# A nanobody against a Bradyrhizobium DUF1488 protein

A methionine on a helix sits at the center of this site, surrounded by alanines, a valine and a tyrosine. The target is a DUF1488 domain-containing protein from Bradyrhizobium, and the binder is a nanobody. Every structure and effect on binding here is computed, not measured.

Target sequence: MALEQACFTSFEYDRMIVRFSMRDGAKVIPCAISTSAMDELEGAGRAASSEREAQFMRLRARVEARAAVKYMAGEFEGVPAGIILRSIDFRKPK

Starting nanobody: QVQLVESGGGLVQAGDSLRLSCAASGLTSSDNIMGWFRQAPGREREFVASIYSASGIKYGTDSVKGRFAISRDNAKNTMYLQMNSLKPEDTAVYYCAALVFYSDGSAKLYWGQGTQVTVSS

Backbone model:
Amino acid sequence: MALEQACFTSFEYDRMIVRFSMRDGAKVIPCAISTSAMDELEGAGRAASSEREAQFMRLRARVEARAAVKYMAGEFEGVPAGIILRSIDFRKPK
Amino acid sequence: QVQLVESGGGLVQAGDSLRLSCAASGLTSSDNIMGWFRQAPGREREFVASIYSASGIKYGTDSVKGRFAISRDNAKNTMYLQMNSLKPEDTAVYYCAALVFYSDGSAKLYWGQGTQVTVSS
Repeated sequence: MALEQACFTSFEYDRMIVRFSMRDGAKVIPCAISTSAMDELEGAGRAASSEREAQFMRLRARVEARAAVKYMAGEFEGVPAGIILRSIDFRKPK
Repeated sequence: QVQLVESGGGLVQAGDSLRLSCAASGLTSSDNIMGWFRQAPGREREFVASIYSASGIKYGTDSVKGRFAISRDNAKNTMYLQMNSLKPEDTAVYYCAALVFYSDGSAKLYWGQGTQVTVSS
């Protein structure tokens, strides 16, 4: 069994998040990443709402890796329990 | 080729202790997180504990904290789970996992085959 690749689900403009999913066998792991986290990762300013899926796909490997770290650390939150990524998750911890 | 092999499972009575081991082979990077998950029949897989270094330890539910202790020996590429005061609800297949970070920036998650722990009342 392995954690499967991150799959784009939706952009939620009112909450300024992109939802995606990852799989662990038959279990779907609900995930989200803030648009501010994605903009900070790319460093090119605020992306347009219409570009959010494309932006996610460009960042997918980094988003997937960071979500896997939270998965391995048991850092689940929300209802249903899932993984939420924010700008702080991509900055070096000290 | 990364391989994870669990050992130390078995049948014990409530109140007993067990120590699980996970031997990792084929690791080309010391930059990894190792952890334990468990799955009881009819239930979803549950996070138990993980360790990045001796100080980067995380535990799952409150029922695990204080009873279970994760550790690792980096020289042997072996992780351990000391399970004390075992209860029937701890009965599950215990899986070792490793998230390995590579120099190209990729990360890969590997799983062992699991070891059965059965706690009878």

Numbering runs sequentially along each chain, without an antibody scheme. The methionine is target M72, initially contacted by binder I33, F37, F47, A97, L99 and L109. Each trial edits the working design, the best nanobody so far.

## CDR3 beside the helix

Trial 1 makes G105D in CDR3, and computed binding holds about level. The glycine has no stable contact, and the aspartate only grazes target A61 and A65. The working design keeps glycine.

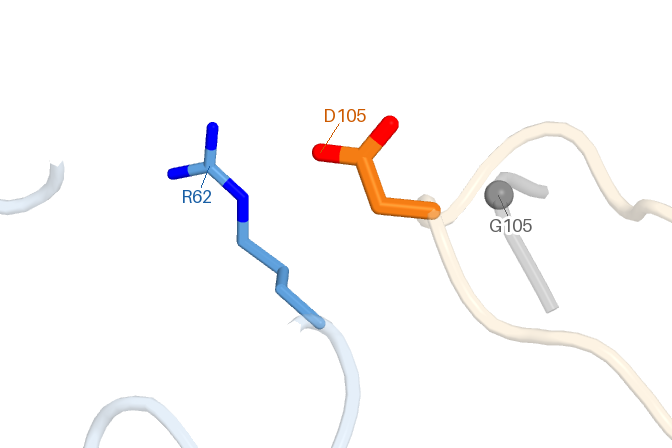
G105D near target R62, with the old residue gray, the new orange and the target blue. In every panel, a dashed line is a polar contact in that particular model; some don't hold up in repeat predictions, and the text doesn't count them.

## Around target M72

Trial 2 pairs G35Y in CDR1 with S50A in CDR2, and computed binding drops sharply. Binder G35 brushes target M72, and binder S50 hydrogen-bonds to that residue's backbone, but the variant has no reliable pose. Crowding by tyrosine or loss of the serine hydroxyl could be responsible.

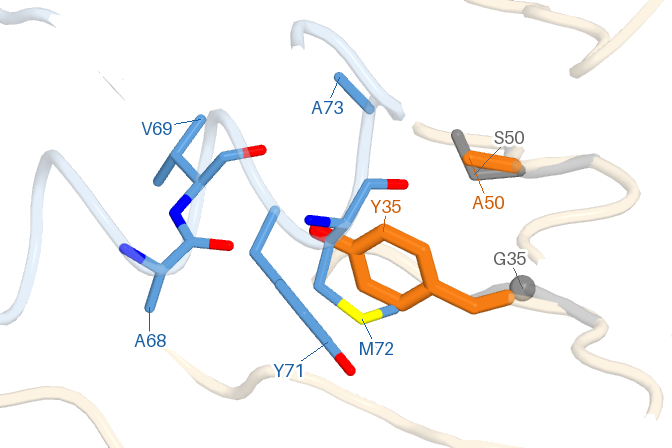
G35Y and S50A overlaid on the earlier pose, with target V69, Y71 and M72.

Trial 3, I33V in CDR1 with L99K in CDR3, sends computed binding far down. Both original side chains touch target V69 and M72, and the variant cannot be placed confidently. Burying a lysine charge there is a plausible cost, though the shorter valine may contribute.

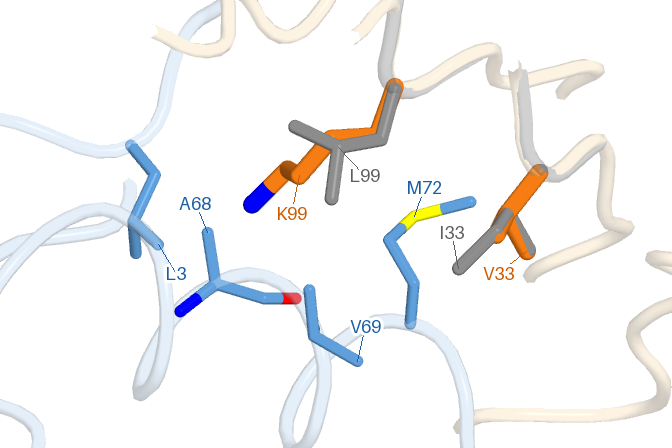
I33V and L99K overlaid on the earlier pose, with target A68, V69 and M72.

Trial 4 makes I33Y alone, and computed binding falls steeply. Isoleucine's packing against target V69 and M72 gives way to an uncertain pose, leaving no contacts to explain the loss.

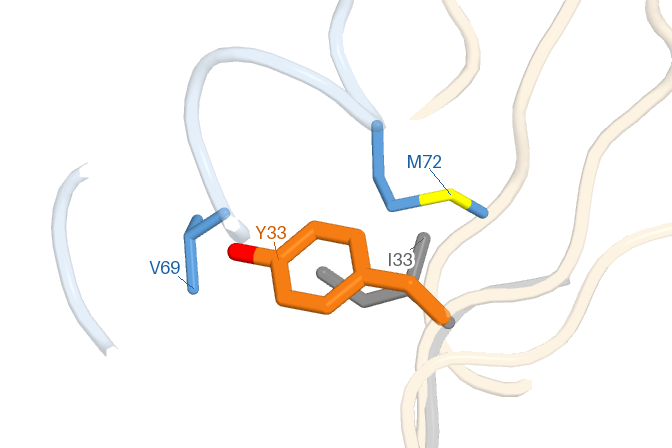
I33Y overlaid on the earlier pose, with target V69 and M72.

With G35W and the CDR3 edit A107F in trial 5, computed binding goes far down. The small originals lie against target M72 and A65, respectively, and no dependable pose emerges with the rings. Either may need more room than the helix leaves.

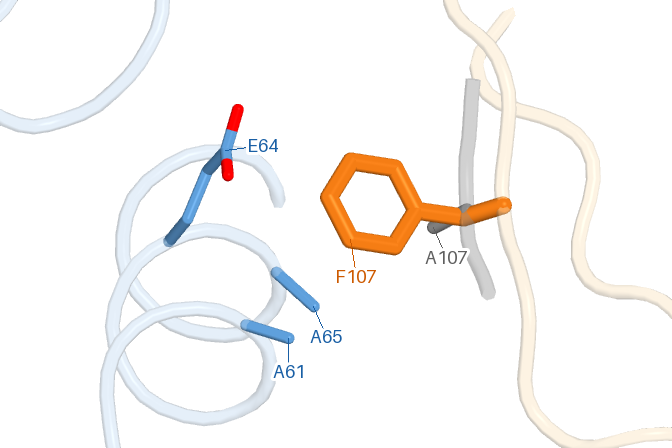
A107F overlaid on the earlier pose, with target A61, E64 and A65.

Trial 6 combines M34I and G35I, and computed binding goes down. Both CDR1 residues originally skim target M72, while the variant's placement is uncertain. Like the other replacements of G35, this may reflect limited space, but the edits are not separated.

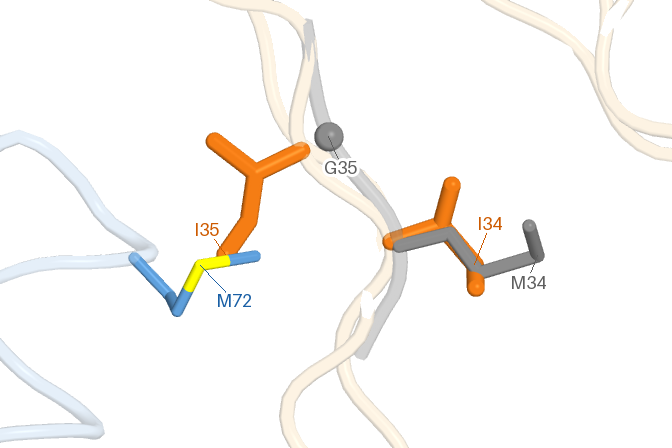
M34I and G35I overlaid on the earlier pose, with target M72.

## The CDR2 and CDR3 flanks

Trial 7 brings I57K in CDR2 and D104E in CDR3, and computed binding goes up. Neither position holds a steady target contact before or after. Binder Y59 now rests on target A73, while binder K58 loses both that contact and its salt bridge to target E75. These shifts do not clearly explain the gain. Both edits enter the working design.

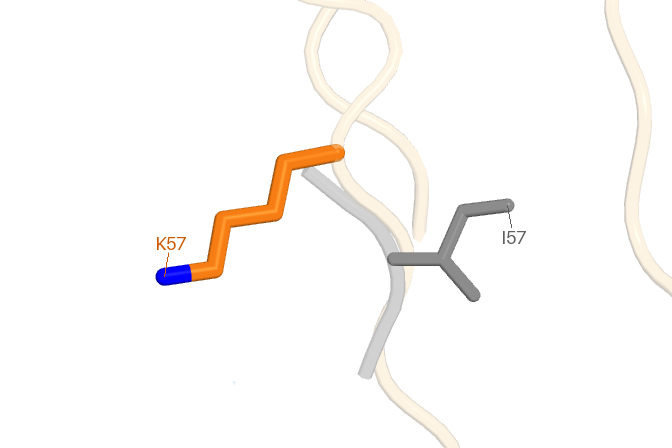
I57K with the old binder overlaid on the new pose, and no target residue near enough to draw.

In trial 8, Y59F with the CDR3 edit L109W lowers computed binding greatly. Binder Y59 lies on target A73, and binder L109 fits among target L3, Y71 and M72, but the variant lacks a trustworthy pose. Tryptophan may overfill that niche, or the lost tyrosine hydroxyl may matter.

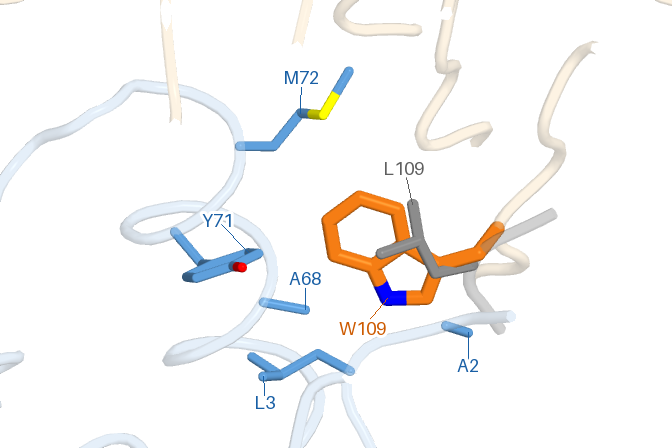
L109W among target L3, A68, Y71 and M72.

Trial 9 makes A107Y and L109Y, and computed binding declines. Position 107 keeps target A65 and adds A68. Position 109 retains target M72 but trades L3 and Y71 for A2 and A68, hydrogen-bonding to the A68 backbone. Binder F47 and Y59 also gain target F76 and E75, respectively. The added contacts apparently do not repay the altered fit of the aliphatic positions.

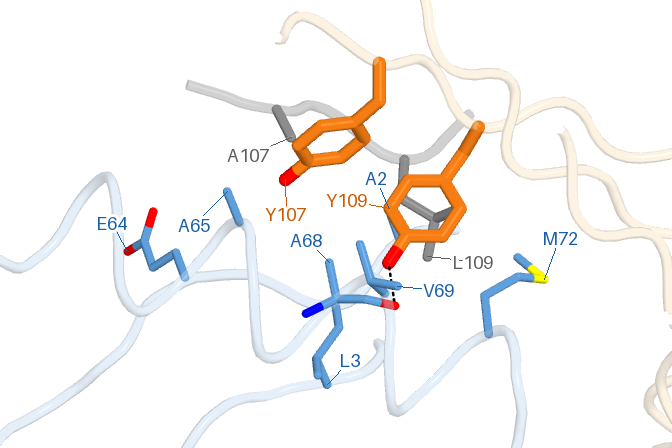
A107Y and L109Y with target A2, L3, A65, A68 and M72.

S50L, alone in trial 10, takes computed binding far down. Serine hydrogen-bonds to the backbone of target M72, whereas the leucine variant has no convincing pose. Leucine's side chain cannot make that bond and is bulkier, and either could explain the loss.

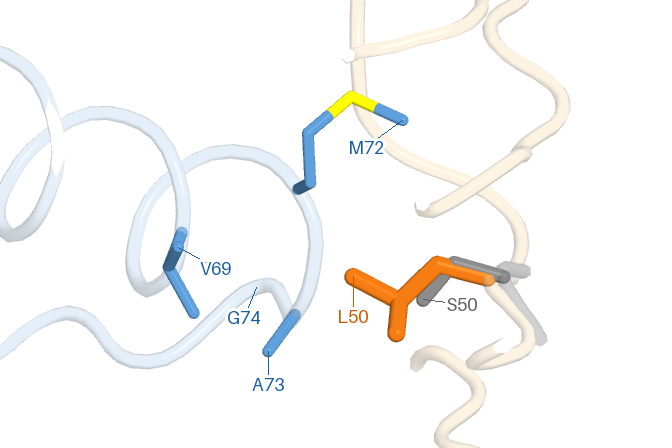
S50L overlaid on the earlier pose, with target M72, A73 and G74.

## The helix from target R62 to V69

Trial 11 combines I33Y and G105D, and computed binding rises. Tyrosine covers target V69 and M72, as isoleucine does. Where glycine only grazes the helix, D105 lies against target R62 and forms a salt bridge, as does binder E104. Pairing these acids with arginine plausibly helps anchor CDR3.

On the starting design, I33Y alone is strongly unfavorable and G105D is neutral. The gain therefore seems to depend on their combination or on the I57K and D104E background. Both edits are carried forward.

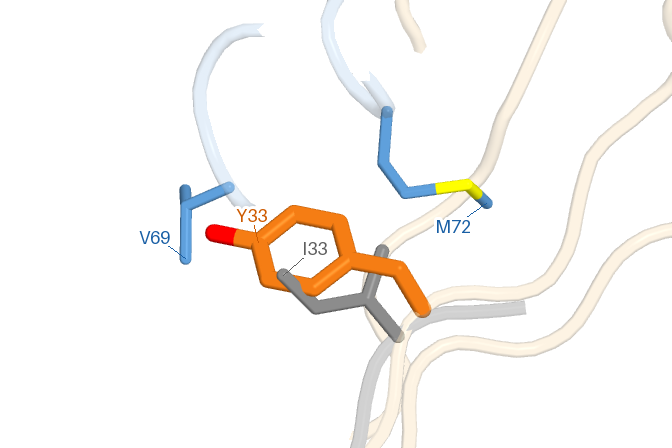
I33Y against target V69 and M72.

Trial 12 makes F101I in CDR3, and computed binding goes up. Both side chains contact target V69, but the compact isoleucine may fit it better. Binder F47 gains target F76, and binder E104 settles against target R62 while D105 loses its salt bridge, so that bridge appears dispensable. F101I joins the working design.

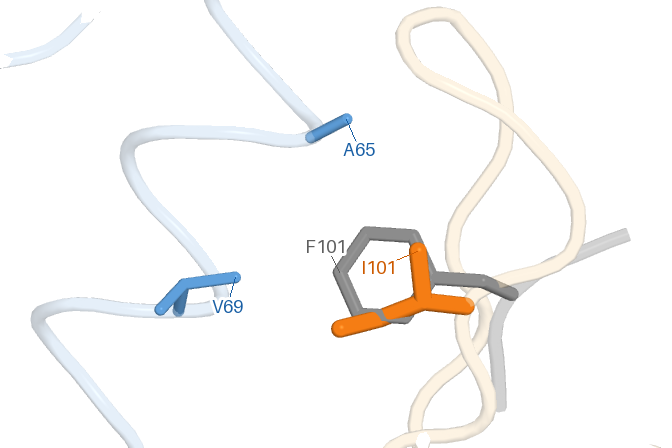
F101I beside target A65 and V69.

Y33A and the CDR2 edit A54I, in trial 13, bring computed binding down. Alanine at 33 loses target V69 and only skims M72, although binder S50 now leans on M72. Position 54 has no steady contact either way. Lost packing at 33 is the likelier cause, though it is not isolated.

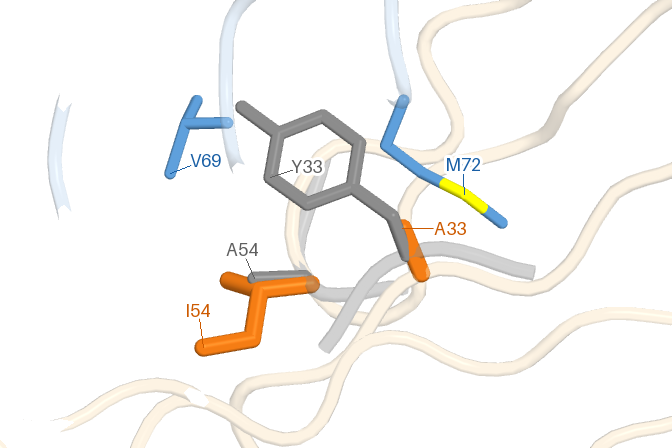
Y33A and A54I with target V69 and M72.

## The hydrophobic face from target A65 to M72

Trial 14 makes G35D, and computed binding plunges. Glycine sits just at the edge of target M72, and the aspartate variant cannot be positioned reliably. This single edit supports the inference from the tyrosine, tryptophan and isoleucine variants that position 35 has little room for a side chain.

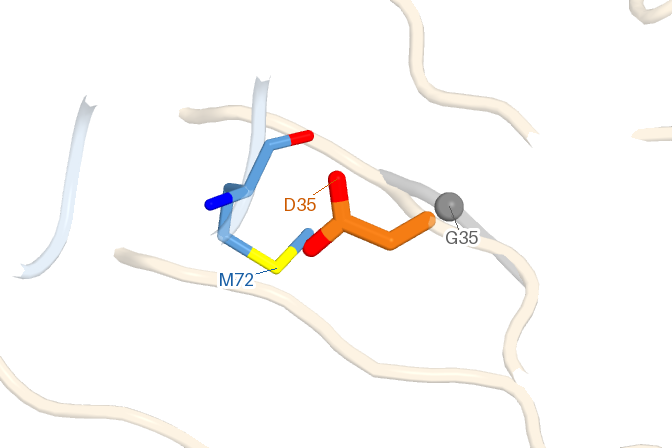
G35D overlaid on the earlier pose, with target M72.

Trial 15 pairs L99I with A107T, and computed binding falls a long way. Position 99 keeps target A68 and M72 but loses V69, while 107 stays on target A65. Binder L109 loses target Y71. Both new side chains branch close to the backbone, and either could disturb how CDR3 lies along the helix.

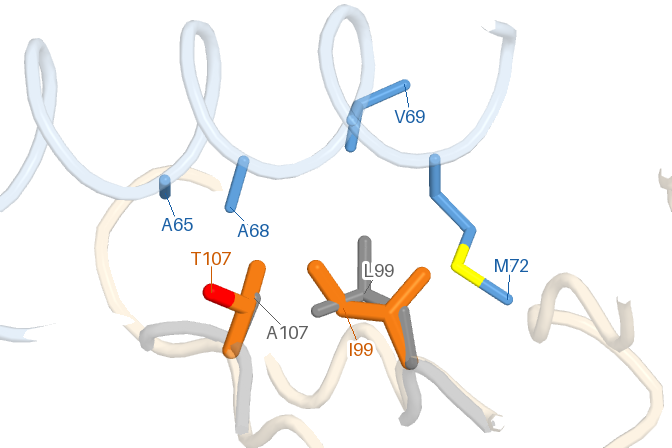
L99I and A107T along target A65, A68, V69 and M72.

With I101V and A107I in trial 16, computed binding drops heavily. The shorter valine no longer holds target V69, while isoleucine at 107 reaches target A68 as well as A65. Binder L109 again loses target Y71. Too little reach at 101, too much bulk at 107, or both could account for it.

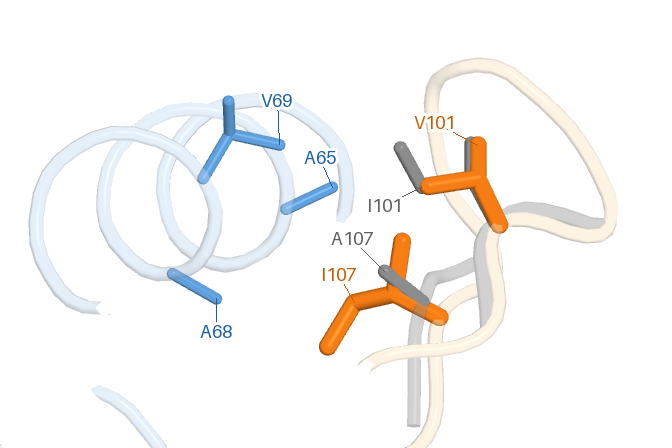
I101V and A107I along target A65, A68 and V69.

Trial 17 makes L99T, and computed binding goes far down. Threonine retains target A68 and M72 and adds a hydrogen bond to the A68 backbone, but loses V69. Binder F47 and L109 both come away from target M72. The new bond seems a poor exchange for leucine's hydrophobic coverage.

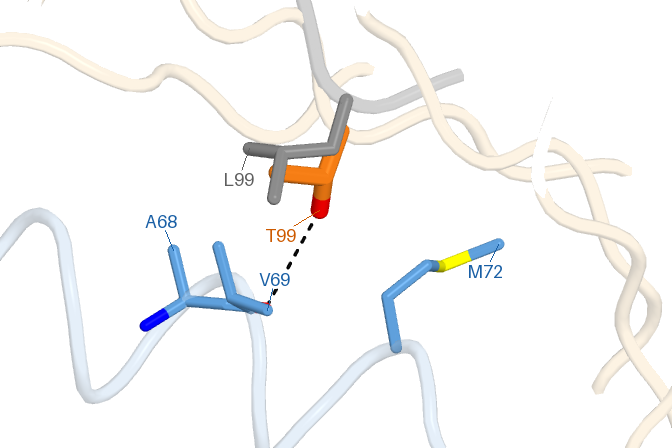
L99T against target A68, V69 and M72.

## The whole interface

The best design is the working design from trial 12, carrying I33Y, I57K, F101I, D104E and G105D. Its computed binding is far above that of the start, and its interface is predicted with confidence.

Final nanobody: QVQLVESGGGLVQAGDSLRLSCAASGLTSSDNYMGWFRQAPGREREFVASIYSASGKKYGTDSVKGRFAISRDNAKNTMYLQMNSLKPEDTAVYYCAALVIYSEDSAKLYWGQGTQVTVSS

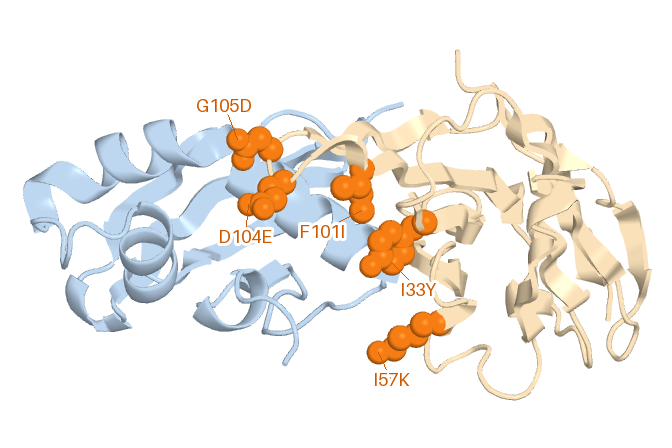
The final complex, with the target pale blue, the binder pale orange and side chains that differ from the start as orange spheres.

The predictions favor a hydrophobic enclosure for target M72, built from binder Y33, F37, F47, A97, L99 and L109, with serine at 50 bonding to the target backbone. Against target V69 they favor leucine at 99 and isoleucine at 101, while tyrosine at 33 succeeds only alongside other edits. Near target R62 they favor an acidic stretch of CDR3, where E104 supplies the final salt bridge and D105 rests on target A61. Framework R45 pairs with target D24 and W111 contacts target M1, though neither is tested.

The predictions disfavor replacing G35, putting leucine at 50, and placing polar or beta-branched residues at 99. Every variant with a larger residue at 107 or an aromatic one at 109 also loses computed binding, always as part of a pair of edits. Overall, they favor close-fitting nonpolar side chains along the helix and complementary charge at its edge.